A loop on this target crowds three aspartates into four positions, and the middle one of the three is the site's most distinctive residue: a negative charge with more negative charge on either side. The target is a PITH domain-containing protein from Serendipita, and the binder is a 94-residue minibinder. The structures and binding effects described here are all computed predictions; none has been measured.

Target sequence: MSDHHGHGCHDEHRDGHSHSHETPLEDIPRETLWGIVDHQNVLAFNVTAQNNIIKPWEERNDETIFLESDADDQMMIRIPFTDASAKLLSILIKAGPGEQTPARVQLFVNEDSMDFDDVAGKQPAQEVEIPQSRDVCEFQLKPTKFASVRTLTVFVPEAQGAESCRLYYIGFTGSFVKISNQPIIAVYEASPRLADHKVTGIHEQLAKQQF

Starting binder sequence: PRRYRFPLPPDARPVTAKFAPSRRGRLVLMGATARAAPAAAARDPGVRAYRSPRGRLVYALTLPRRAAGLVEIEHRPDELRVTYDDGTTETFAL

Structure prediction before any mutation:
Amino acid sequence: MSDHHGHGCHDEHRDGHSHSHETPLEDIPRETLWGIVDHQNVLAFNVTAQNNIIKPWEERNDETIFLESDADDQMMIRIPFTDASAKLLSILIKAGPGEQTPARVQLFVNEDSMDFDDVAGKQPAQEVEIPQSRDVCEFQLKPTKFASVRTLTVFVPEAQGAESCRLYYIGFTGSFVKISNQPIIAVYEASPRLADHKVTGIHEQLAKQQF
Amino acid sequence: PRRYRFPLPPDARPVTAKFAPSRRGRLVLMGATARAAPAAAARDPGVRAYRSPRGRLVYALTLPRRAAGLVEIEHRPDELRVTYDDGTTETFAL
């Protein structure tokens, strides 16, 4: 009993007497750049399904929506921002479980046509090692490398031993600047590529993004 | 059939999409690229097959200029069938 002076799941450490011992600090509201992501044009490569894992912060722990690699343990995700140039301060990632966790992630800035064949010949703007964790992890980004991002490419070169990798959540913190005041005229289809319900609400997030 | 939307500038041509057989016999998207109108004419439509550095079989499909926007791609045993926004189809032998 007294040999455990760790923290976490011990029910014998009560201060204040009213608090539940299972309330994580990560439930604090957080502003992300979800609202400026061009969700309809996010495209994942080598995945079993085109699911939208760029979720609102409040949905980060929804494990029913994920990306899993298909032919092997590599994955690539092309993430465009809508009518904006983003200054990315951090990337938020939830991955796994266990050996399906990416060993690392490489980030490429403003590469509109990158795929697996040309990634080896290019230097990433940053590489981050991904821990095996059930929680969302935050990775600080190099300010000069991520000052003006129109498209971010997230590359998983390998998992941590499994034959596939899995990602549950990607999010971003930072700020943005609008690039164009004129609407981009595009051919719209009613069929979402990600078969996802959340193709609206972008303006709700933009109202909170200020610098 | 799977639908793919390529986020294109209005003049982007041609569209190149790459596919590999999945572990479950489906076709999985491995890449997609669109270029602004090249100085040369758009490439001829076609399929090229090759092995990636990791040894996976990859089909590189070059689509005609009318493929800007949305296409449907159906993987059949010996062919890829592409349906364009105008409803026409093209078939590429594998």

That central residue is the target's Asp72, flanked by Asp70 and Asp73. Asp115, Asp117 and Asp118 form a second acidic patch, while Phe45 and Ile185 offer greasy surface. In the starting design, binder Arg56 forms a salt bridge with Asp72, Arg54 with Asp73, and Lys18 with Asp115 and Asp117. Binder Leu29 covers Leu43 and Phe45. This design is the first current lead.

## Mutant 1: R23K, L29A, G31V, L70R

Problem: The binder's Arg23, in a loop, hydrogen-bonds through its side chain to the backbone of target Asp70 and Glu163. Strand residue Leu29 packs against Leu43 and Phe45 and pairs backbone to backbone with Asn46. Gly31 lies near Phe45 and Asp115, and Leu70 has no steady contact. What do these four substitutions do together?

Solution: The mutant is predicted to be strongly harmful, so the lead stays. Lys23 finds no steady partner, and Ala29 keeps only the backbone pairing. Val31 gains packing on Asp115, while Arg70 still touches nothing. Alanine is probably too small to cover the greasy patch, though four simultaneous changes cannot be separated.

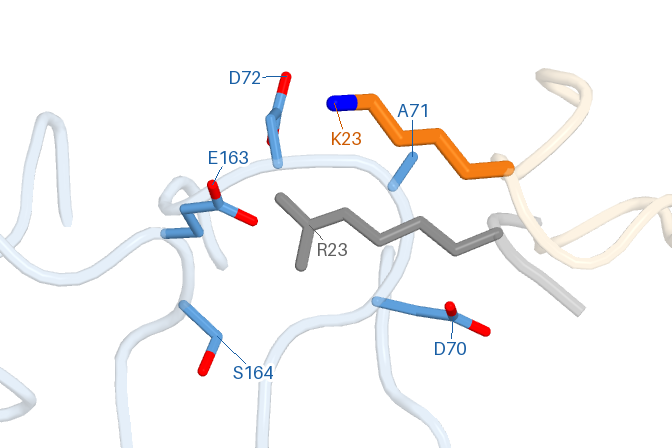
R23K beside target Asp70, Asp72 and Glu163, with the old side chain in gray, the new one in orange and the target's residues in blue. Dashes in these pictures mark polar contacts in a single prediction; the text counts only contacts that most of the models share.

## Mutant 2: Y50W, R54N

Problem: Binder Tyr50, on a strand, packs on and hydrogen-bonds to target Asp117. Arg54, in a loop, pairs with Asp73 and packs on Gln74. How does the lead respond when both change?

Solution: It underperforms in silico by a wide margin and is set aside. Trp50 only grazes Asp117, and Asn54 only grazes Gln74. Asparagine is shorter than arginine and uncharged, which likely explains the missing salt bridge; the share of each substitution in the loss is unknown.

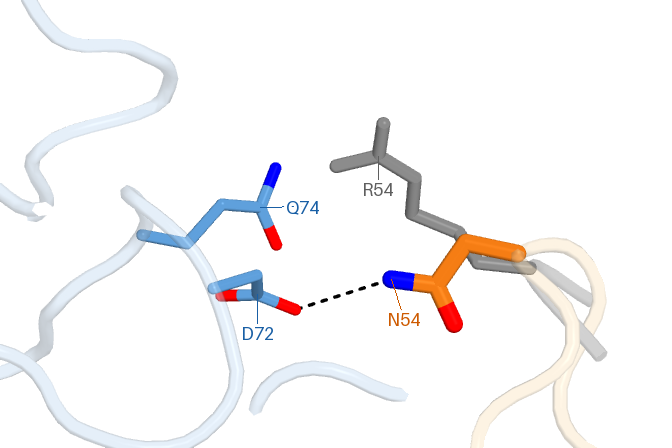
R54N near target Asp72 and Gln74, with the old binder laid onto the new pose.

## Mutant 3: L29A, R54S

Problem: Leu29 and Arg54 still make the contacts of the starting design, one greasy and one charged. What follows from giving both positions small side chains?

Solution: The predicted effect is negative, and the lead is unchanged. Ala29 retains its backbone pairing with Asn46 but loses the packing on Leu43 and Phe45, and Ser54 has no steady contact. Both new side chains are probably too short to reach what the old ones held.

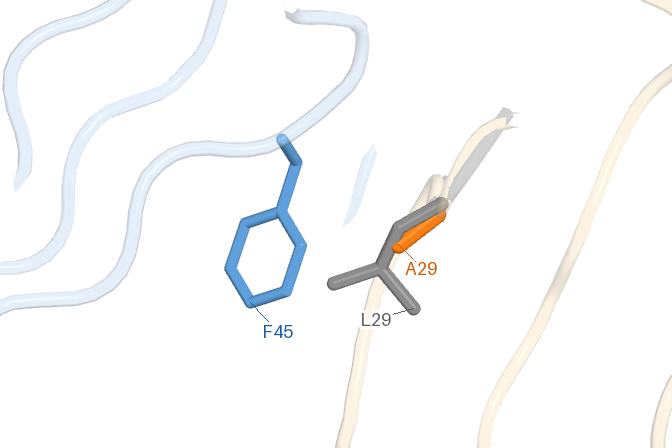
L29A near target Phe45, with the old binder laid onto the new pose.

## Mutant 4: R5K, P21E

Problem: Binder Arg5, on the first strand, comes only marginally close to target Val187, Tyr188 and Glu189. Pro21, on the second, skims Ala71. Does either position matter to the lead?

Solution: The pair is predicted to be harmless, neither better nor worse overall, so it is not carried forward. Neither Lys5 nor Glu21 makes a steady contact. With so little touching beforehand, there was probably little to lose.

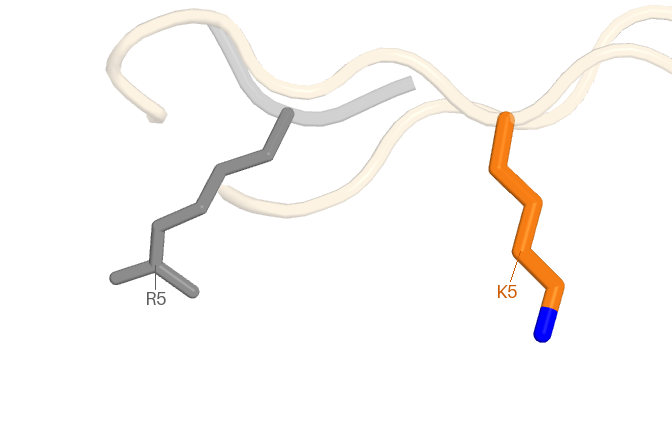
R5K, with the old binder laid onto the new pose and no target residue close enough to be drawn.

## Mutant 5: S22G, R54Y

Problem: Binder Ser22 sits at the edge of target Asp70, and Arg54 holds Asp73 and Gln74. Here glycine replaces the first and an aromatic ring the second. Can the loop manage without its charge?

Solution: In silico this mutant performs about level with the lead, which stays. Tyr54 packs on Gln74 and Val119, and Gly22 remains marginal, near Asp70 and Ala71. The ring's new packing may offset the lost salt bridge.

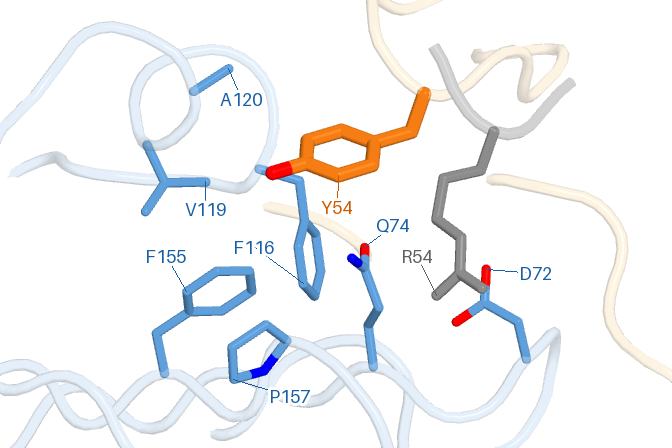
R54Y among target residues including Asp72, Gln74, Val119 and Pro157.

## Mutant 6: T33E, R56M

Problem: Binder Thr33 packs on target Ser113, close to the second acidic patch. Arg56 forms the salt bridge with Asp72. What happens when the first turns negative and the second loses its charge?

Solution: Again the prediction is close to neutral, and the lead stands. Glu33 still packs on Ser113, and Met56 packs on Ala71 and Asp72. Methionine's long, greasy side chain may make up in packing what arginine supplied in charge.

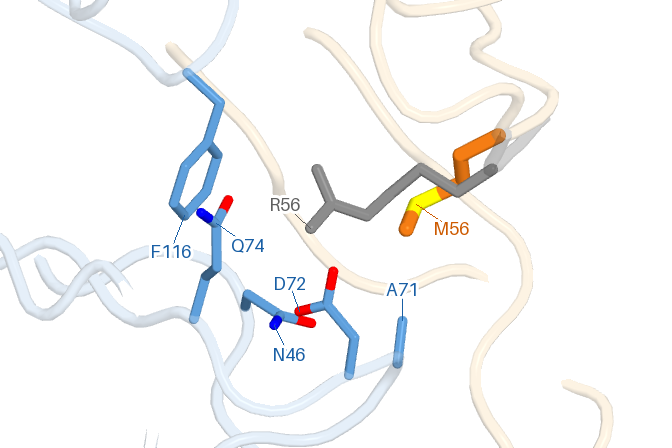
R56M near target Ala71, Asp72, Gln74 and Phe116.

## Mutant 7: R2K, R3G, Y4L, R56E

Problem: Binder Arg2 hydrogen-bonds through its side chain to the backbone of target Thr48, while Arg3 and Tyr4 have no steady contact. Arg56 pairs with Asp72. How does the lead fare with three changes on the first strand and a reversed charge at position 56?

Solution: This mutant is predicted to be harmful and is dropped. Lys2 and Gly3 hold nothing steadily, Leu4 only brushes Gln50, and Glu56 sits near the like-charged Asp72. Arg54 also loses its salt bridge and packing. Repulsion at Asp72 is a plausible contributor, but it is not isolated.

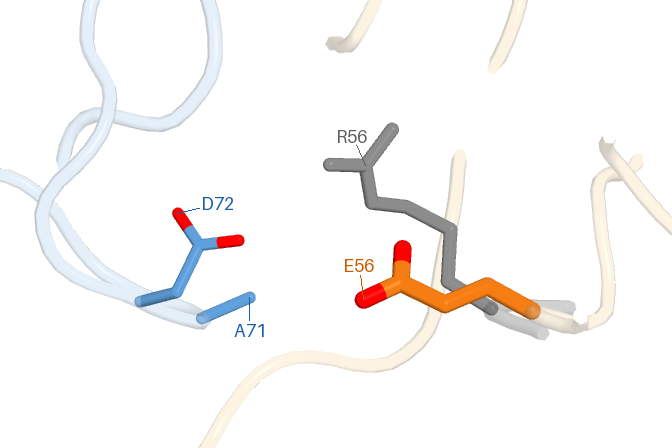
R56E near target Ala71 and Asp72, with the old binder laid onto the new pose.

## Mutant 8: P7N, P21R

Problem: Pro7 lies on the binder's first strand without a steady contact, and Pro21 skims target Ala71. What changes when both prolines go?

Solution: The mutant outperforms the lead in silico and becomes the current lead, carrying Asn7 and Arg21 forward. Asn7 pairs backbone to backbone with Ala186 and packs on it. Along the same strand, Arg2 gains a salt bridge with Glu189, Arg3 a backbone pairing with Ala190, and Tyr4 packing on Val187. Arg21 stays marginal. Proline is poorly suited to backbone pairing, so its removal at position 7 probably helps the strand dock.

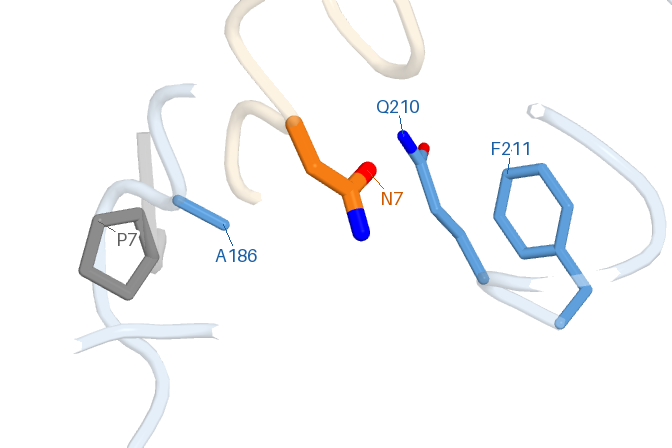
P7N near target Ala186, Gln210 and Phe211, with the old binder laid onto the new pose.

## Mutant 9: T33K, L70W

Problem: Thr33 still packs on target Ser113, and Leu70 still touches nothing. Does a positive charge at 33, with a large ring at 70, alter the prediction?

Solution: Hardly: the pair is predicted to be harmless, and the lead remains as it was. Lys33 keeps Ser113, adds packing on Asp115 and forms salt bridges with Asp115 and Asp118. Trp70 makes no steady contact. The contacts do not show why the new salt bridges bring no overall gain.

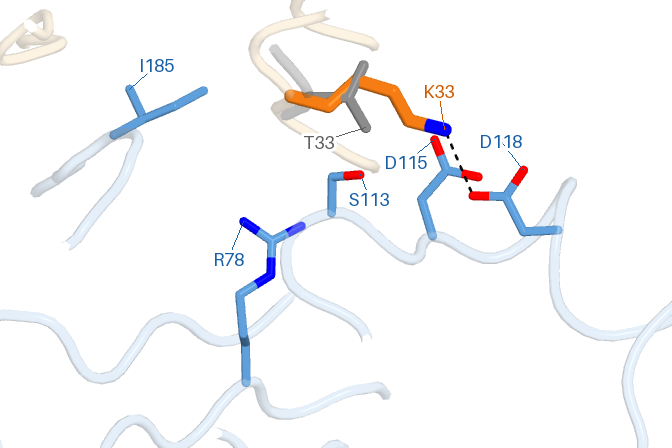
T33K near target Ser113, Asp115, Asp118 and Ile185.

## Mutant 10: V28T, T33K, A34Q, H75A

Problem: Binder Val28 packs on target Asn46 and Asp70, Thr33 on Ser113, and Ala34 on Ile185. His75 has no steady contact. What is the joint effect of these four substitutions?

Solution: The predicted effect is positive, and all four enter the current lead. Thr28 hydrogen-bonds through its side chain to the backbone of Val47 and to Asp70, while still packing on Asp70. Lys33 makes the same salt bridges as in the previous mutant, Gln34 keeps Ile185, and Ala75 touches nothing. Threonine is close to valine in size but polar, which likely suits this spot; the gain still belongs to the group.

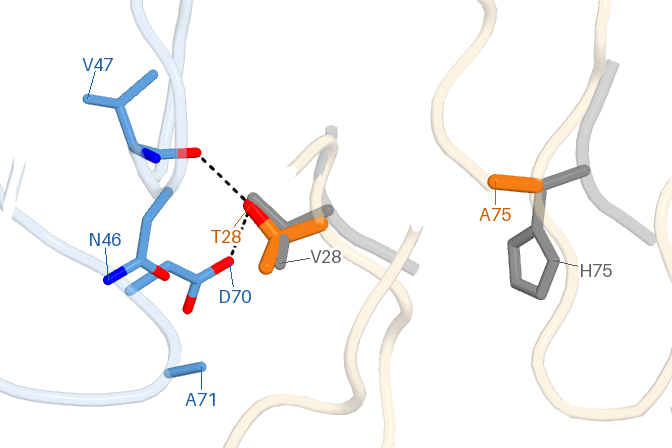
V28T and H75A, with target Asn46, Val47, Asp70 and Ala71.

## Mutant 11: S22D, R23D, G31S, R54D

Problem: In the current lead, Ser22 packs on target Asp70, and Arg23 pairs with Glu163 and hydrogen-bonds to the backbone of Ala71. Arg54 bridges Asp72 and Asp73, and Gly31 is marginal. What do three aspartates and a serine do here?

Solution: They are predicted to be severely harmful, and the lead stays. The model does not settle on a trustworthy placement, so no new contacts can be described. Three added negative charges facing an acidic surface probably repel it, although the individual effects are unresolved.

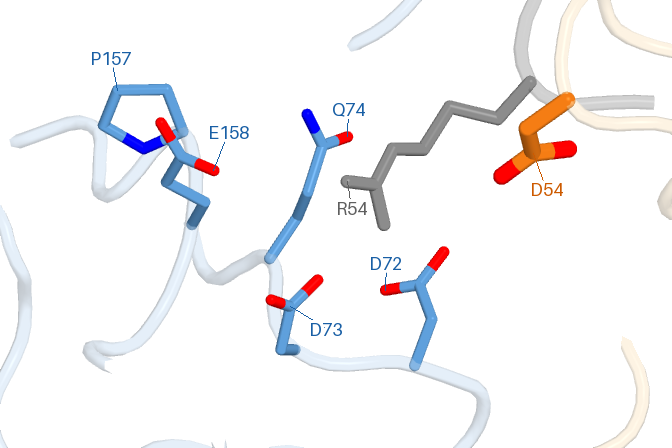
R54D near target Asp72, Asp73, Gln74 and Pro157, with the variant laid onto the earlier design's pose.

## Mutant 12: Y50K, R56I

Problem: Tyr50 packs on and hydrogen-bonds to target Asp117. Arg56 bridges Asp72, packs on Ala71 and bonds to its backbone. Are these contacts needed?

Solution: Apparently not in this combination: the mutant outperforms its parent in silico, and Lys50 and Ile56 join the current lead. Lys50 has no steady contact, and Ile56 packs only on Asp72. Elsewhere, Arg3 packs on Ala190 and Arg54 hydrogen-bonds to the backbone of Pro157. The direct contacts at the two changed positions shrink, so they do not explain the improvement.

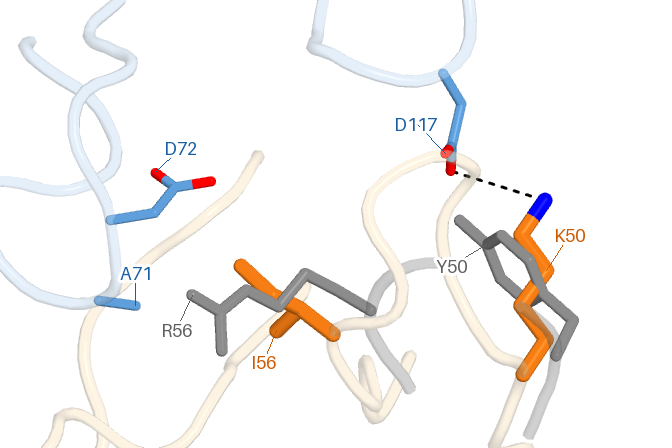
R56I and Y50K, with target Ala71, Asp72 and Asp117.

## Mutant 13: R2Y, M30L, A32I, I56Y

Problem: Arg2 now bridges target Asp70 and Glu189 and bonds to the backbone of Val47 and Thr48. Met30 packs on Asn46 and Phe116, Ala32 on Phe45, and Ile56 on Asp72. How does the lead take four new side chains?

Solution: It underperforms in silico, and none is kept. Tyr2 packs on Ala49, Ser191 and Pro192 instead. Leu30 preserves the old contacts, Ile32 swaps Phe45 for Ile185, and Tyr56 gains a hydrogen bond to Asp72. Arg3 loses its hold on Ala190. Tyrosine cannot replace the positive charge of Arg2, which may account for part of the loss.

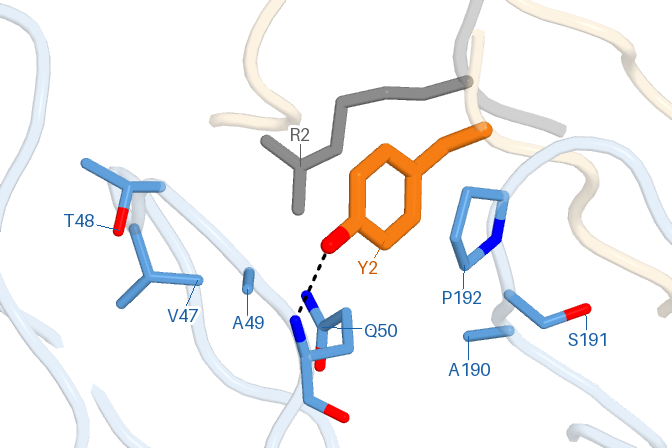
R2Y near target Val47, Thr48, Ala49, Ser191 and Pro192.

## Mutant 14: K18W, Q34N

Problem: Lys18 forms salt bridges with target Asp115 and Asp117, and Gln34 packs on Ile185. What becomes of the lead with a bulky ring at 18 and a shorter amide at 34?

Solution: The predicted effect is strongly negative, and the lead is kept. Trp18 only grazes Asp115, and Asn34 moves to Phe211. Contacts by Arg3, Tyr4 and Arg5 also disappear. Tryptophan's lack of charge beside two aspartates is a likely factor, but not an isolated one.

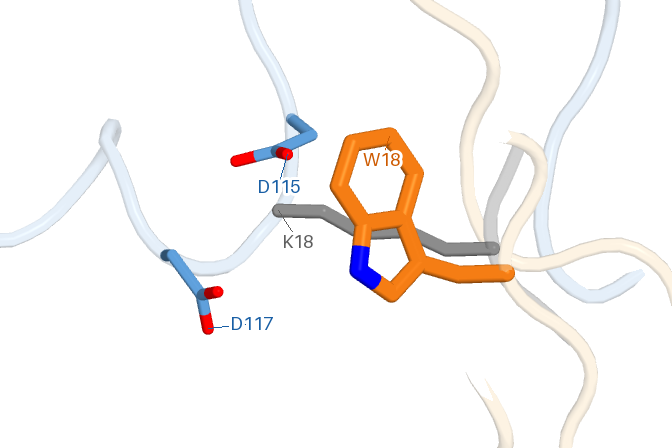
K18W near target Asp115 and Asp117.

## Mutant 15: T28Y, E74Q

Problem: Thr28 bonds to target Asp70 and the backbone of Val47. Glu74 lies near Asp196, a like charge. What if 28 becomes large and 74 neutral?

Solution: The mutant is predicted to be highly harmful and is rejected. No reliable placement emerges, so its contacts remain unknown. Tyrosine is far bulkier than threonine and may not fit in the same space.

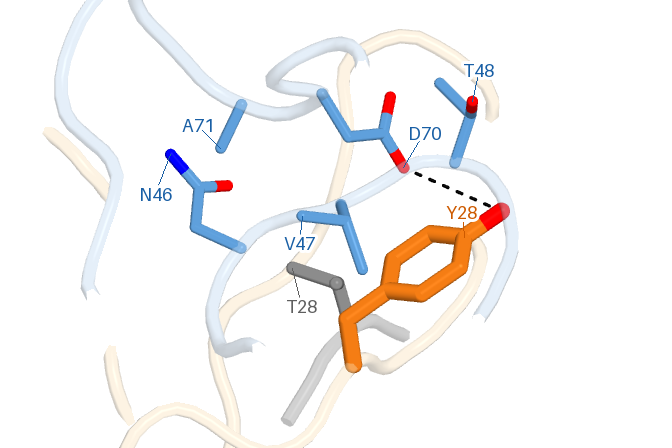
T28Y near target Asn46, Val47, Thr48 and Asp70.

## Mutant 16: L29Y, E74V

Problem: Leu29 packs on target Phe45 and pairs with the backbone of Asn46, while Glu74 still sits near Asp196. Does a larger, aromatic side chain at 29 serve the lead?

Solution: In silico it underperforms, so the lead holds. Tyr29 keeps Phe45 and the backbone pairing and adds Val187, while Val74 touches nothing. Yet neighboring Ala32 loses both Phe45 and its backbone hydrogen bond to Arg78. The extra bulk may disturb that neighbor.

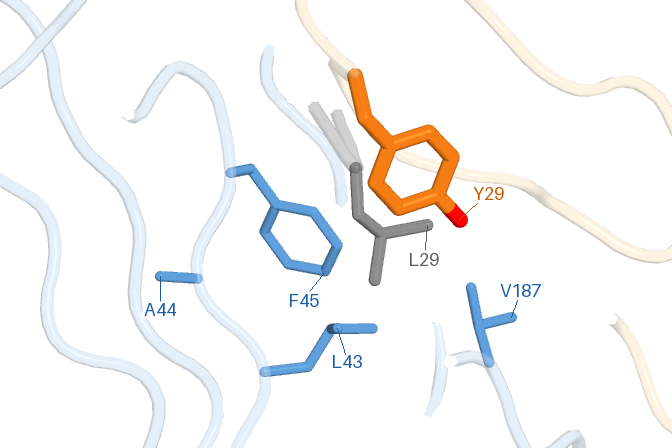
L29Y near target Leu43, Phe45 and Val187.

## Mutant 17: R5D, L8Y

Problem: Arg5 now pairs backbone to backbone with target Tyr188 and packs on it and Ala190. Leu8 packs on Ile185. How much rides on this end of the binder?

Solution: A great deal, by prediction: the mutant is strongly harmful, and the lead stays. Asp5 and Tyr8 have no steady contacts, the pose shifts, and Ala32 and Gln34 lose their packing. Aspartate is shorter than arginine and opposite in charge, a plausible but unisolated cause.

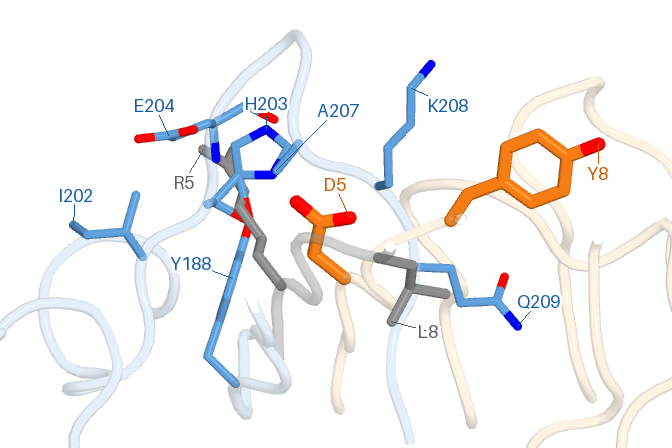
R5D and L8Y, with target Tyr188, Ile202, His203 and Lys208 among the residues drawn.

## Mutant 18: R2E, R3H, K18N, R21I

Problem: Arg2 and Lys18 bridge target acids. Arg3 pairs with the backbone of Ala190 and bonds to that of Ser191, despite nearby Arg193. Arg21 skims Ala71. What happens when all four change?

Solution: The predicted effect is negative, and the lead is retained. Glu2 and Asn18 make only marginal contacts, His3 makes none, and Ile21 is as peripheral as before. Losing positive charge opposite an acidic surface probably contributes.

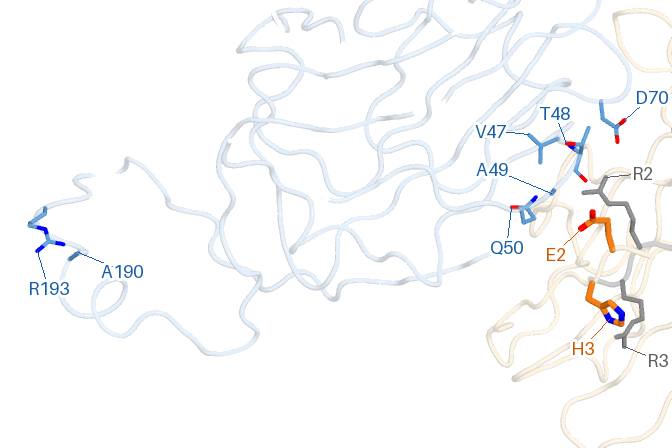
R2E and R3H, with target Thr48, Asp70, Ala190 and Arg193.

## The final design

The best design overall is the lead set by Y50K and R56I, which also carries P7N, P21R, V28T, T33K, A34Q and H75A. It is predicted to be far better than the start, with a confident modelled interface.

Final binder sequence: PRRYRFNLPPDARPVTAKFARSRRGRLTLMGAKQRAAPAAAARDPGVRAKRSPRGILVYALTLPRRAAGLVEIEARPDELRVTYDDGTTETFAL

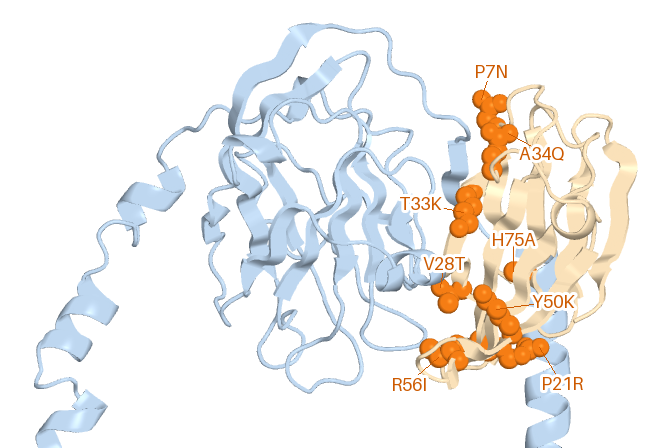
The whole final complex, with the target in pale blue, the binder in pale orange and the side chains that differ from the start as orange spheres.

## What this target wants from a binder

The predictions favor positive side chains opposite the target's acids: arginine at binder positions 2, 23 and 54, and lysine at 18. Every replacement tried at 2, 18 and 23 belongs to a losing mutant, always with other changes. Position 54 is more forgiving, since tyrosine is tolerated there, but asparagine, serine and aspartate all appear in losing mutants.

Position 29 wants a medium-sized greasy residue: leucine covers Phe45, while mutants with alanine or tyrosine fare worse. Position 28 appears to suit small, polar threonine. The first strand needs to pair with the target's backbone, which favors keeping proline out of position 7. Arg5 and Leu8 look worth preserving together.

Position 56 need not be charged, since methionine is tolerated and isoleucine belongs to the best design. Position 33 accepts threonine, glutamate or lysine, so a salt bridge there is not clearly decisive.

Above all, the predictions advise against placing negative charge near Asp70, Asp72 and Asp73. Glutamate at the marginal position 21 looks harmless, but glutamate at 56 and aspartates at 22, 23 and 54 all occur in mutants that lose.